# Interface substitutions in a minibinder against ribonuclease P protein component 1

## The starting design

The starting design was a three-helix, 68-residue minibinder that sat with its first two helices against the strands and adjoining loops of ribonuclease P protein component 1 from Thermococcus sibiricus. All structures and effects on binding were computed, not measured.

Target sequence: MWRNSQKWKNRASRRPQRKGEALIDKLWIFRGLDRGRMTKKTLLMHELIGLKVKVVKSSHPGLIGIEGYVIDETKNTLTILGTKVWAIPKIVAEFEFEVGDKKIRIKGEELVGRPEMRLKKR

Starting binder sequence: SAASRSRIISAFKQAFLFALDKGGPRYSDEDARNVLREARRILHKFMSDEAAEEALQIVKDFMDAELQ

Predicted structure:
Amino acid sequence: MWRNSQKWKNRASRRPQRKGEALIDKLWIFRGLDRGRMTKKTLLMHELIGLKVKVVKSSHPGLIGIEGYVIDETKNTLTILGTKVWAIPKIVAEFEFEVGDKKIRIKGEELVGRPEMRLKKR
Amino acid sequence: SAASRSRIISAFKQAFLFALDKGGPRYSDEDARNVLREARRILHKFMSDEAAEEALQIVKDFMDAELQ
Repeated sequence: MWRNSQKWKNRASRRPQRKGEALIDKLWIFRGLDRGRMTKKTLLMHELIGLKVKVVKSSHPGLIGIEGYVIDETKNTLTILGTKVWAIPKIVAEFEFEVGDKKIRIKGEELVGRPEMRLKKR
Repeated sequence: SAASRSRIISAFKQAFLFALDKGGPRYSDEDARNVLREARRILHKFMSDEAAEEALQIVKDFMDAELQ
């Protein structure tokens, strides 16, 4: 089995001795997004898988506070892996995405569809 | 097409670390298996079966190293 109860007691797993990979991966994953141009518009044009996200408003109060990373996206849903897996209809929530040191709030109704379809106004 | 292989791998590595931190002592073997089950499903959705299993092994090796 993967899990070993002796390994859970290993205090080194809480230290950033592996910061070069794990921490840097988090910081560098979205390097392709232009940090000087990180805006709501830029994010709407981008696939969302891999982004850190939190539900900050919802018509379903039990969804507020769900946080984790986007692992899947369909036209109408966003799947977040946090402590559990949550498949959330985009239209019932407002999301806060964290990219680099920026936080961007987007109403889920604006996220309906794939990136190429999201900028449908005007 | 390519929600790129590296983007998906990184998403699961980060999600795993997040879940491990939040779960603490309560993080179970079943939790780890669920992460891999979701990783397998998503990887096979976006790439060939062979490439998906190679990427899955990368995620698994990362998780094994963190749980040691």

On binder helix 1, Phe12, Gln14 and Ala15 covered a patch formed by target Tyr69, Ile71 and Leu81. Binder Phe18 lay against target Lys52, Glu67, Gly68, Tyr69 and Gly82, and binder Lys22 formed a salt bridge with target Glu67. On helix 2, Arg41 and Lys45 paired with target Asp72, while binder Arg7 and Phe46 rested on target Ile49. Binder Tyr27, Asp29, Ala32 and Asp64 reached the target's N-terminus. Each mutant was built on the best design so far and compared with it; substitutions always refer to the binder.

## The target's N-terminal segment and Tyr69

Asp64Glu lengthened a helix 3 side chain that had hydrogen-bonded to target Trp2. Adding it was predicted to make binding essentially no different, and it was not kept. Glu64 only grazed that tryptophan, and in a shifted pose binder Arg7 hydrogen-bonded to the backbone of target Glu47 and Ile49 but approached the like-charged target Arg31. These gains and losses may have cancelled.

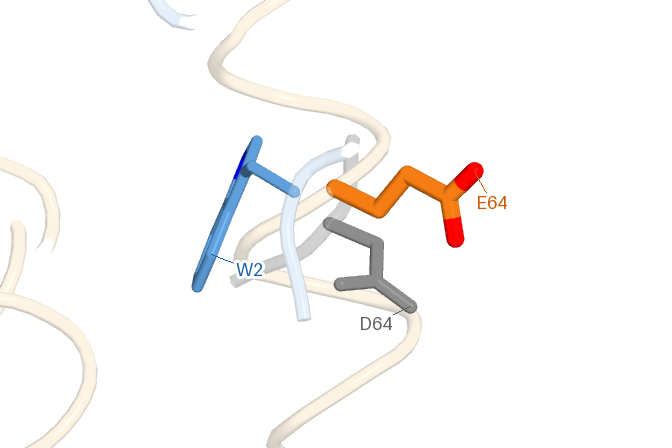
Asp64Glu near target Trp2, with the old side chain in gray, the new one in orange and the target in blue. In every panel, a dashed line is a polar contact in that particular model; the text goes by what most predictions agree on, which may be fewer bonds.

Arg33Val replaced a helix 2 residue that had no consistent contact with the target. In this mutant, predicted recognition of the target was poorer than in the starting design, which was retained. Val33 made no lasting contact either, but the pose moved and binder Ser1 gained hydrogen bonds to target Arg114 and Glu116. The contacts did not explain the loss; valine's low helix propensity may have contributed.

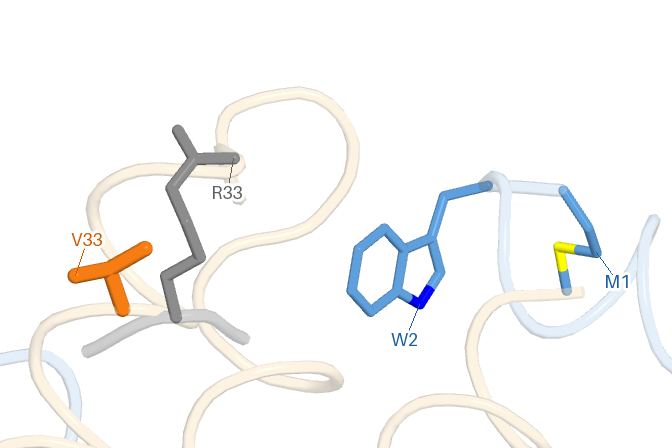
Arg33Val, shown with target Met1 and Trp2.

Gln14Asn shortened a helix 1 side chain that lay against target Tyr69. Modeling suggested that the binder gained a little affinity, and this mutant became the best design so far. Asn14 touched the same tyrosine, so the contacts offered no clear explanation. A shorter amide might fit the space better or give up less flexibility on binding.

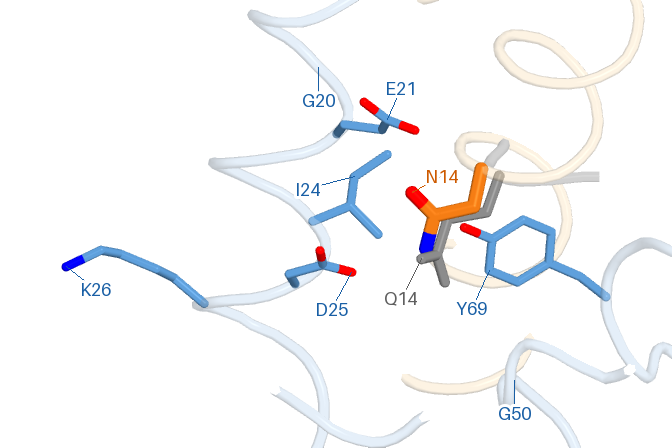
Gln14Asn among target residues including Glu21, Ile24 and Tyr69.

Pro25Trp/Tyr27Val altered the loop after helix 1, where Pro25 brushed target Ser5 and Tyr27 no longer had a stable partner. Adding the pair was predicted to make binding much weaker, and it was dropped. Binder Trp25 lay against target Trp8, Lys9 and Ala12, and binder Val27 also met Trp8, but the pose shifted and binder Arg7 left target Ile49. Losing the rigid proline or adding bulk may have displaced the binder, although the two substitutions were not tested separately.

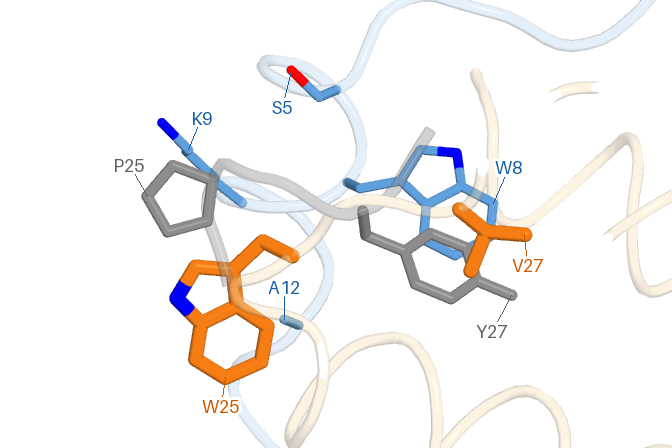
Pro25Trp/Tyr27Val with target Ser5, Trp8, Lys9 and Ala12.

Asn14Phe put an aromatic ring in place of the amide touching target Tyr69. Computed recognition was far poorer than in the best design so far, so Asn14 stayed. Phe14 contacted target Gly20, Leu23 and Ile24 as well as Tyr69, while the binder moved and its Lys22 lost the salt bridge to target Glu67. Together with the glutamine and asparagine results, this suggested that position 14 suited a compact polar residue, with a large ring gaining contacts at the expense of others.

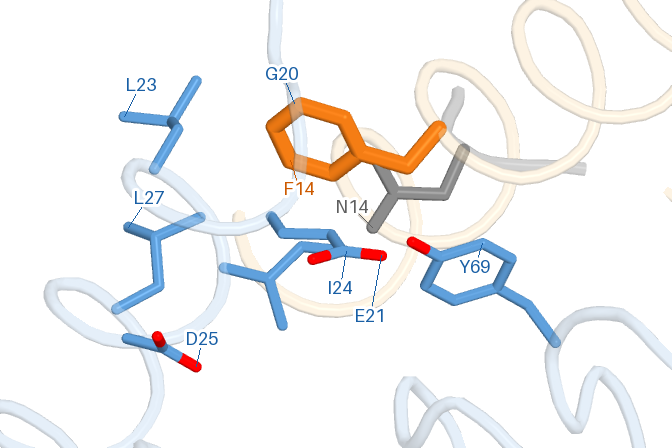
Asn14Phe among target residues including Gly20, Leu23, Ile24 and Tyr69.

Asp64Glu was tested again in the Gln14Asn background, where Asp64 had no persistent target contact. Modeling suggested that the binder roughly retained its affinity, and the substitution was not adopted. Glu64 rested on target Trp2, binder Arg7 exchanged target Ile49 for Ile29, and binder Phe18 lost target Tyr69. In both backgrounds, the length of this acidic side chain appeared to matter little.

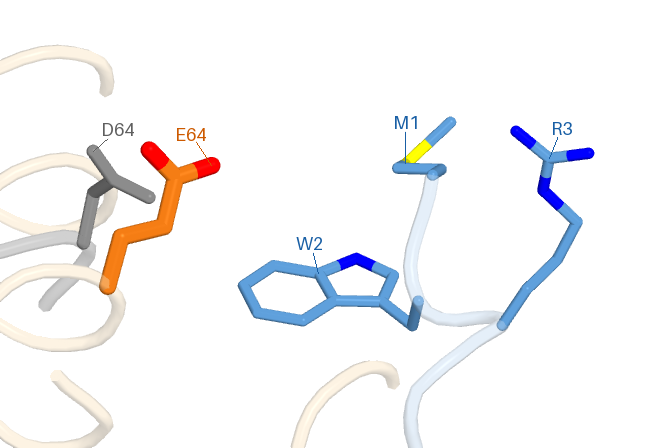
Asp64Glu with target Met1, Trp2 and Arg3.

## Around target Asp72, Glu47 and Leu81

Phe46Tyr added a hydroxyl to the helix 2 ring that rested on target Ile49. It was predicted to make binding tighter and was carried forward with Gln14Asn. Tyr46 kept the isoleucine contact and formed a hydrogen bond to target Asp72. The likely advantage was that the hydroxyl reached a nearby carboxylate without sacrificing the ring's hydrophobic packing.

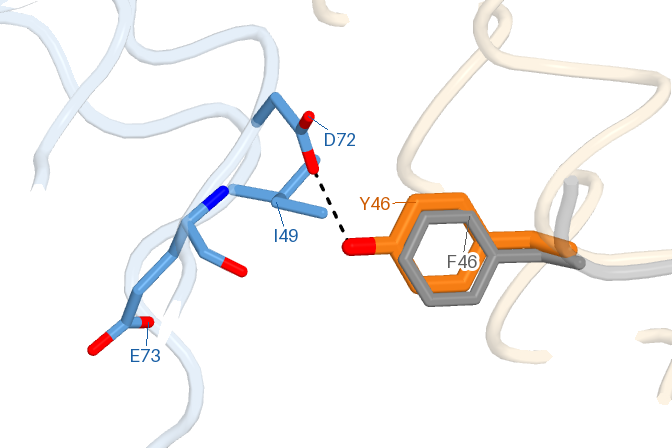
Phe46Tyr with target Ile49, Asp72 and Glu73.

Ser4Arg/Leu20Lys added positive charge near both ends of helix 1, where Ser4 had no regular partner and Leu20 only skimmed target Ala12. Predicted recognition was slightly improved, and this mutant became the best design so far. Binder Arg4 formed a salt bridge with target Glu47, whereas binder Lys20 made no lasting contact. The pose also shifted, bringing binder Tyr46 to lie against target Asp72. The new charge pair was a plausible cause, but neither substitution was isolated.

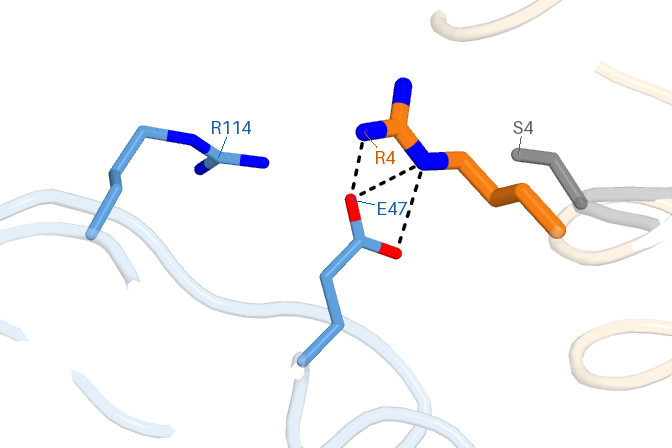
Ser4Arg with target Glu47 and Arg114, the earlier binder superimposed on the new pose.

Ala15Met/Ala65Gln enlarged Ala15, which sat against target Tyr69 and Leu81, and Ala65, which had no stable contact from helix 3. Adding them was expected to make binding weaker, and both were discarded. Met15 extended its contacts to target Gly68 and Gly82, and Gln65 reached target Trp8, Ala12 and Pro16. In the altered pose, binder Phe18 lost target Gly68, Tyr69 and Gly82. Methionine may have crowded that ring out of its site, though a contribution from Gln65 could not be excluded.

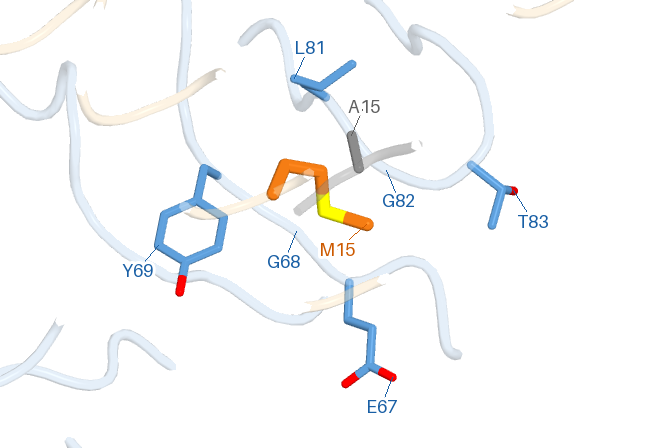
Ala15Met among target residues including Gly68, Tyr69, Leu81 and Gly82.

## The binder's ends

Ser6Arg placed a long, basic side chain at an early helix 1 position that had not engaged the target. Modeling suggested that affinity stayed about the same, and Ser6 was retained. Arg6 likewise found no regular partner, which probably accounted for the result. Salt bridges appeared elsewhere, including one between binder Lys13 and target Glu21, while binder Arg7 lost target Ile49.

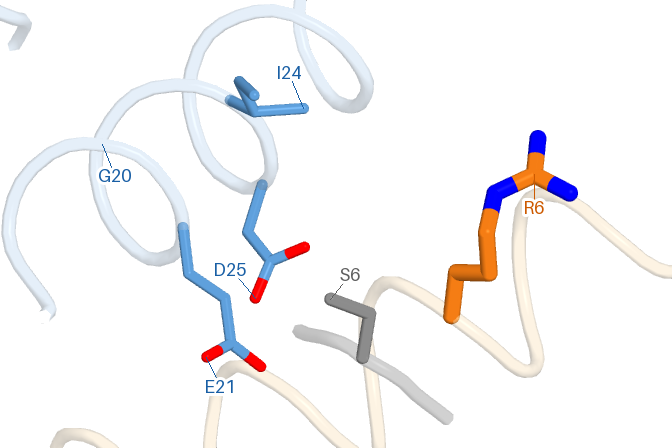
Ser6Arg with target Gly20, Glu21, Ile24 and Asp25.

Ala65Glu/Glu66Gln moved a negative charge between two helix 3 positions, neither in sustained contact with the target. Adding the pair was predicted to make little difference to binding, and it was left out. Neither new residue engaged the target, although binder Val35 gained target Leu81 and binder Arg7 and Phe18 lost target Ile49 and Tyr69, respectively. The charge probably lay too far from the interface for its placement to matter.

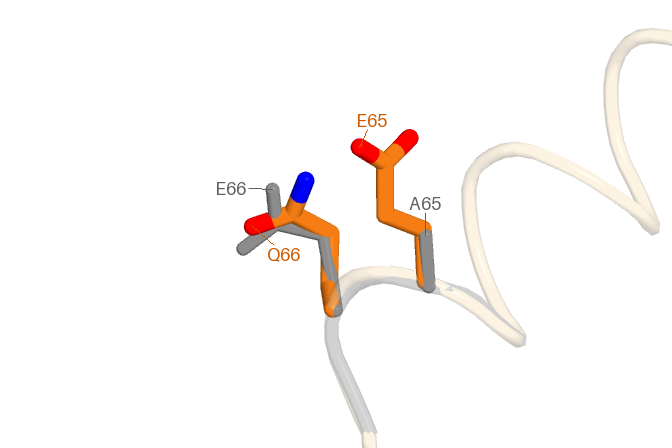
Ala65Glu/Glu66Gln, with the earlier binder superimposed on the new pose and no target residue near enough to show.

Gln68Ser shortened the binder's C-terminal residue, which had no consistent target partner. Computed recognition was about equal to that of the best design so far, which remained unchanged. Ser68 also stayed free of the target, the likely reason it was tolerated. Elsewhere, binder Arg7 traded a salt bridge with target Glu47 for a hydrogen bond to the backbone of target Ile29.

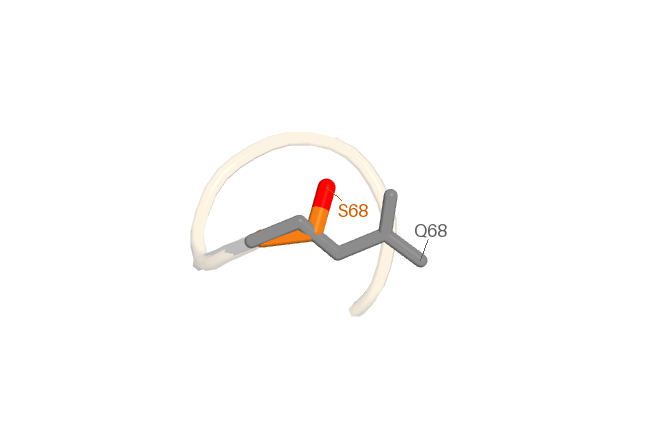
Gln68Ser, with the earlier binder overlaid on the new pose and no target residue within drawing range.

## The strand surface around target Ile71

Phe12Met/Val35Trp changed Phe12, which covered target Ile71 and Leu81, and Val35, a helix 2 residue without a persistent contact. Modeling suggested that the binder lost affinity, and the pair was rejected. Met12 kept only target Leu81, while Trp35 met target Leu81 and Thr83 and hydrogen-bonded to the backbone of target Gly82. The pose shifted, separating binder Arg4 from target Glu47. Poorer coverage of target Ile71, the tryptophan's bulk or both may have been responsible.

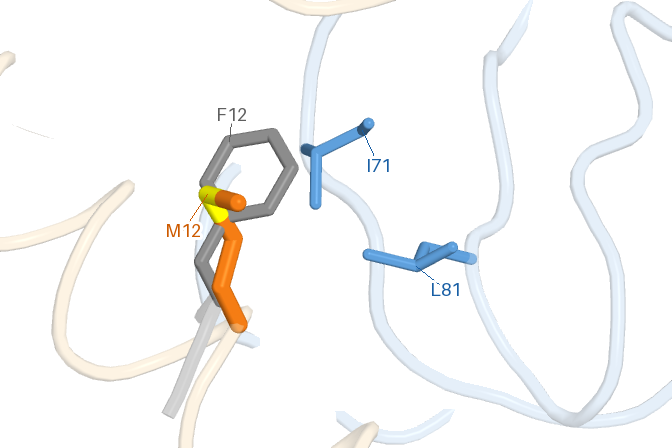
Phe12Met with target Ile71 and Leu81.

Ala11Val enlarged a helix 1 residue in glancing contact with target Gly50, Tyr69, Val70 and Ile71. Adding it was predicted to make binding much weaker, so alanine was kept. Val11 pressed against target Gly50 and Tyr69, and the binder moved: its Ile42 lost target Ile71 and its Tyr46 no longer lay against target Asp72. The helix probably approached the target too closely here to accommodate a branched side chain.

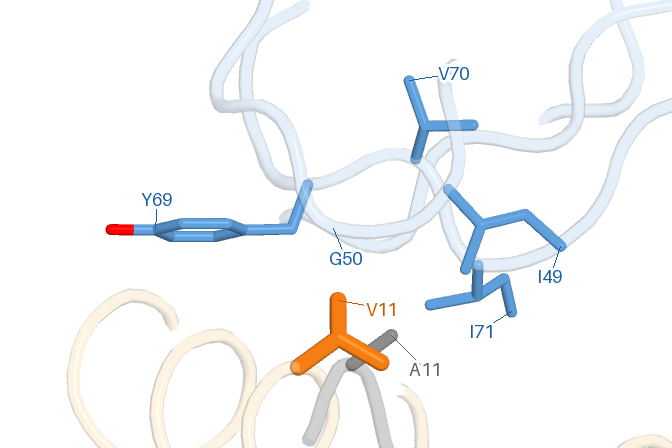
Ala11Val with target Ile49, Gly50, Tyr69, Val70 and Ile71.

## The interface as a whole

The best design overall carried Ser4Arg/Gln14Asn/Leu20Lys/Phe46Tyr. Its predicted binding was far better than that of the starting design, and its interface was modeled with confidence.

Final binder sequence: SAARRSRIISAFKNAFLFAKDKGGPRYSDEDARNVLREARRILHKYMSDEAAEEALQIVKDFMDAELQ

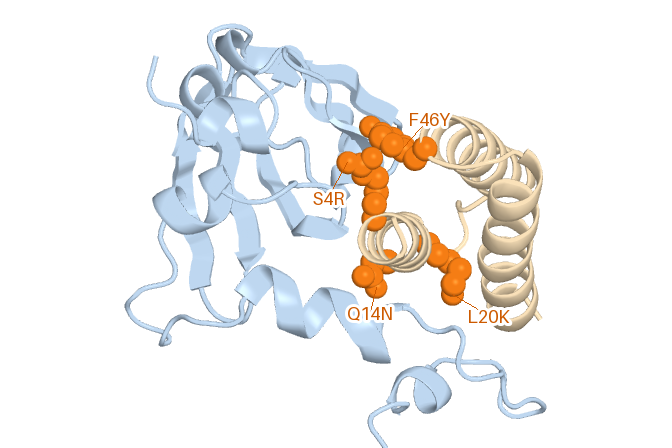
The final complex, with the target in pale blue, the binder in pale orange and side chains that differ from the start as orange spheres.

The predictions favored a close-fitting hydrophobic center on helix 1, with aromatic Phe12 over target Ile71 and Leu81 and aromatic Phe18 over target Gly68, Tyr69 and Gly82. Beside these rings they favored small binder residues: alanine at 11, a compact amide at 14 and, on less direct evidence, alanine at 15.

Around that center, the preferred design met the target's acidic residues with basic side chains and hydrogen-bond donors. Binder Arg4 and Arg7 paired with target Glu47, binder Lys22 with target Glu67, and binder Lys45 and Tyr46 with target Asp72. Binder Ile42 and the Tyr46 ring added hydrophobic contact with target Ile71 and Ile49, respectively.

The predictions disfavored added bulk at binder positions 11 and 14, valine at 33, and the paired substitutions at 25/27, 15/65 and 12/35, while the changes tried at 6, 64, 65/66 and 68 made little difference. Large side chains that gained local contacts while displacing established ones generally fared worse than substitutions that preserved the central packing and supplied a partner for a nearby target carboxylate.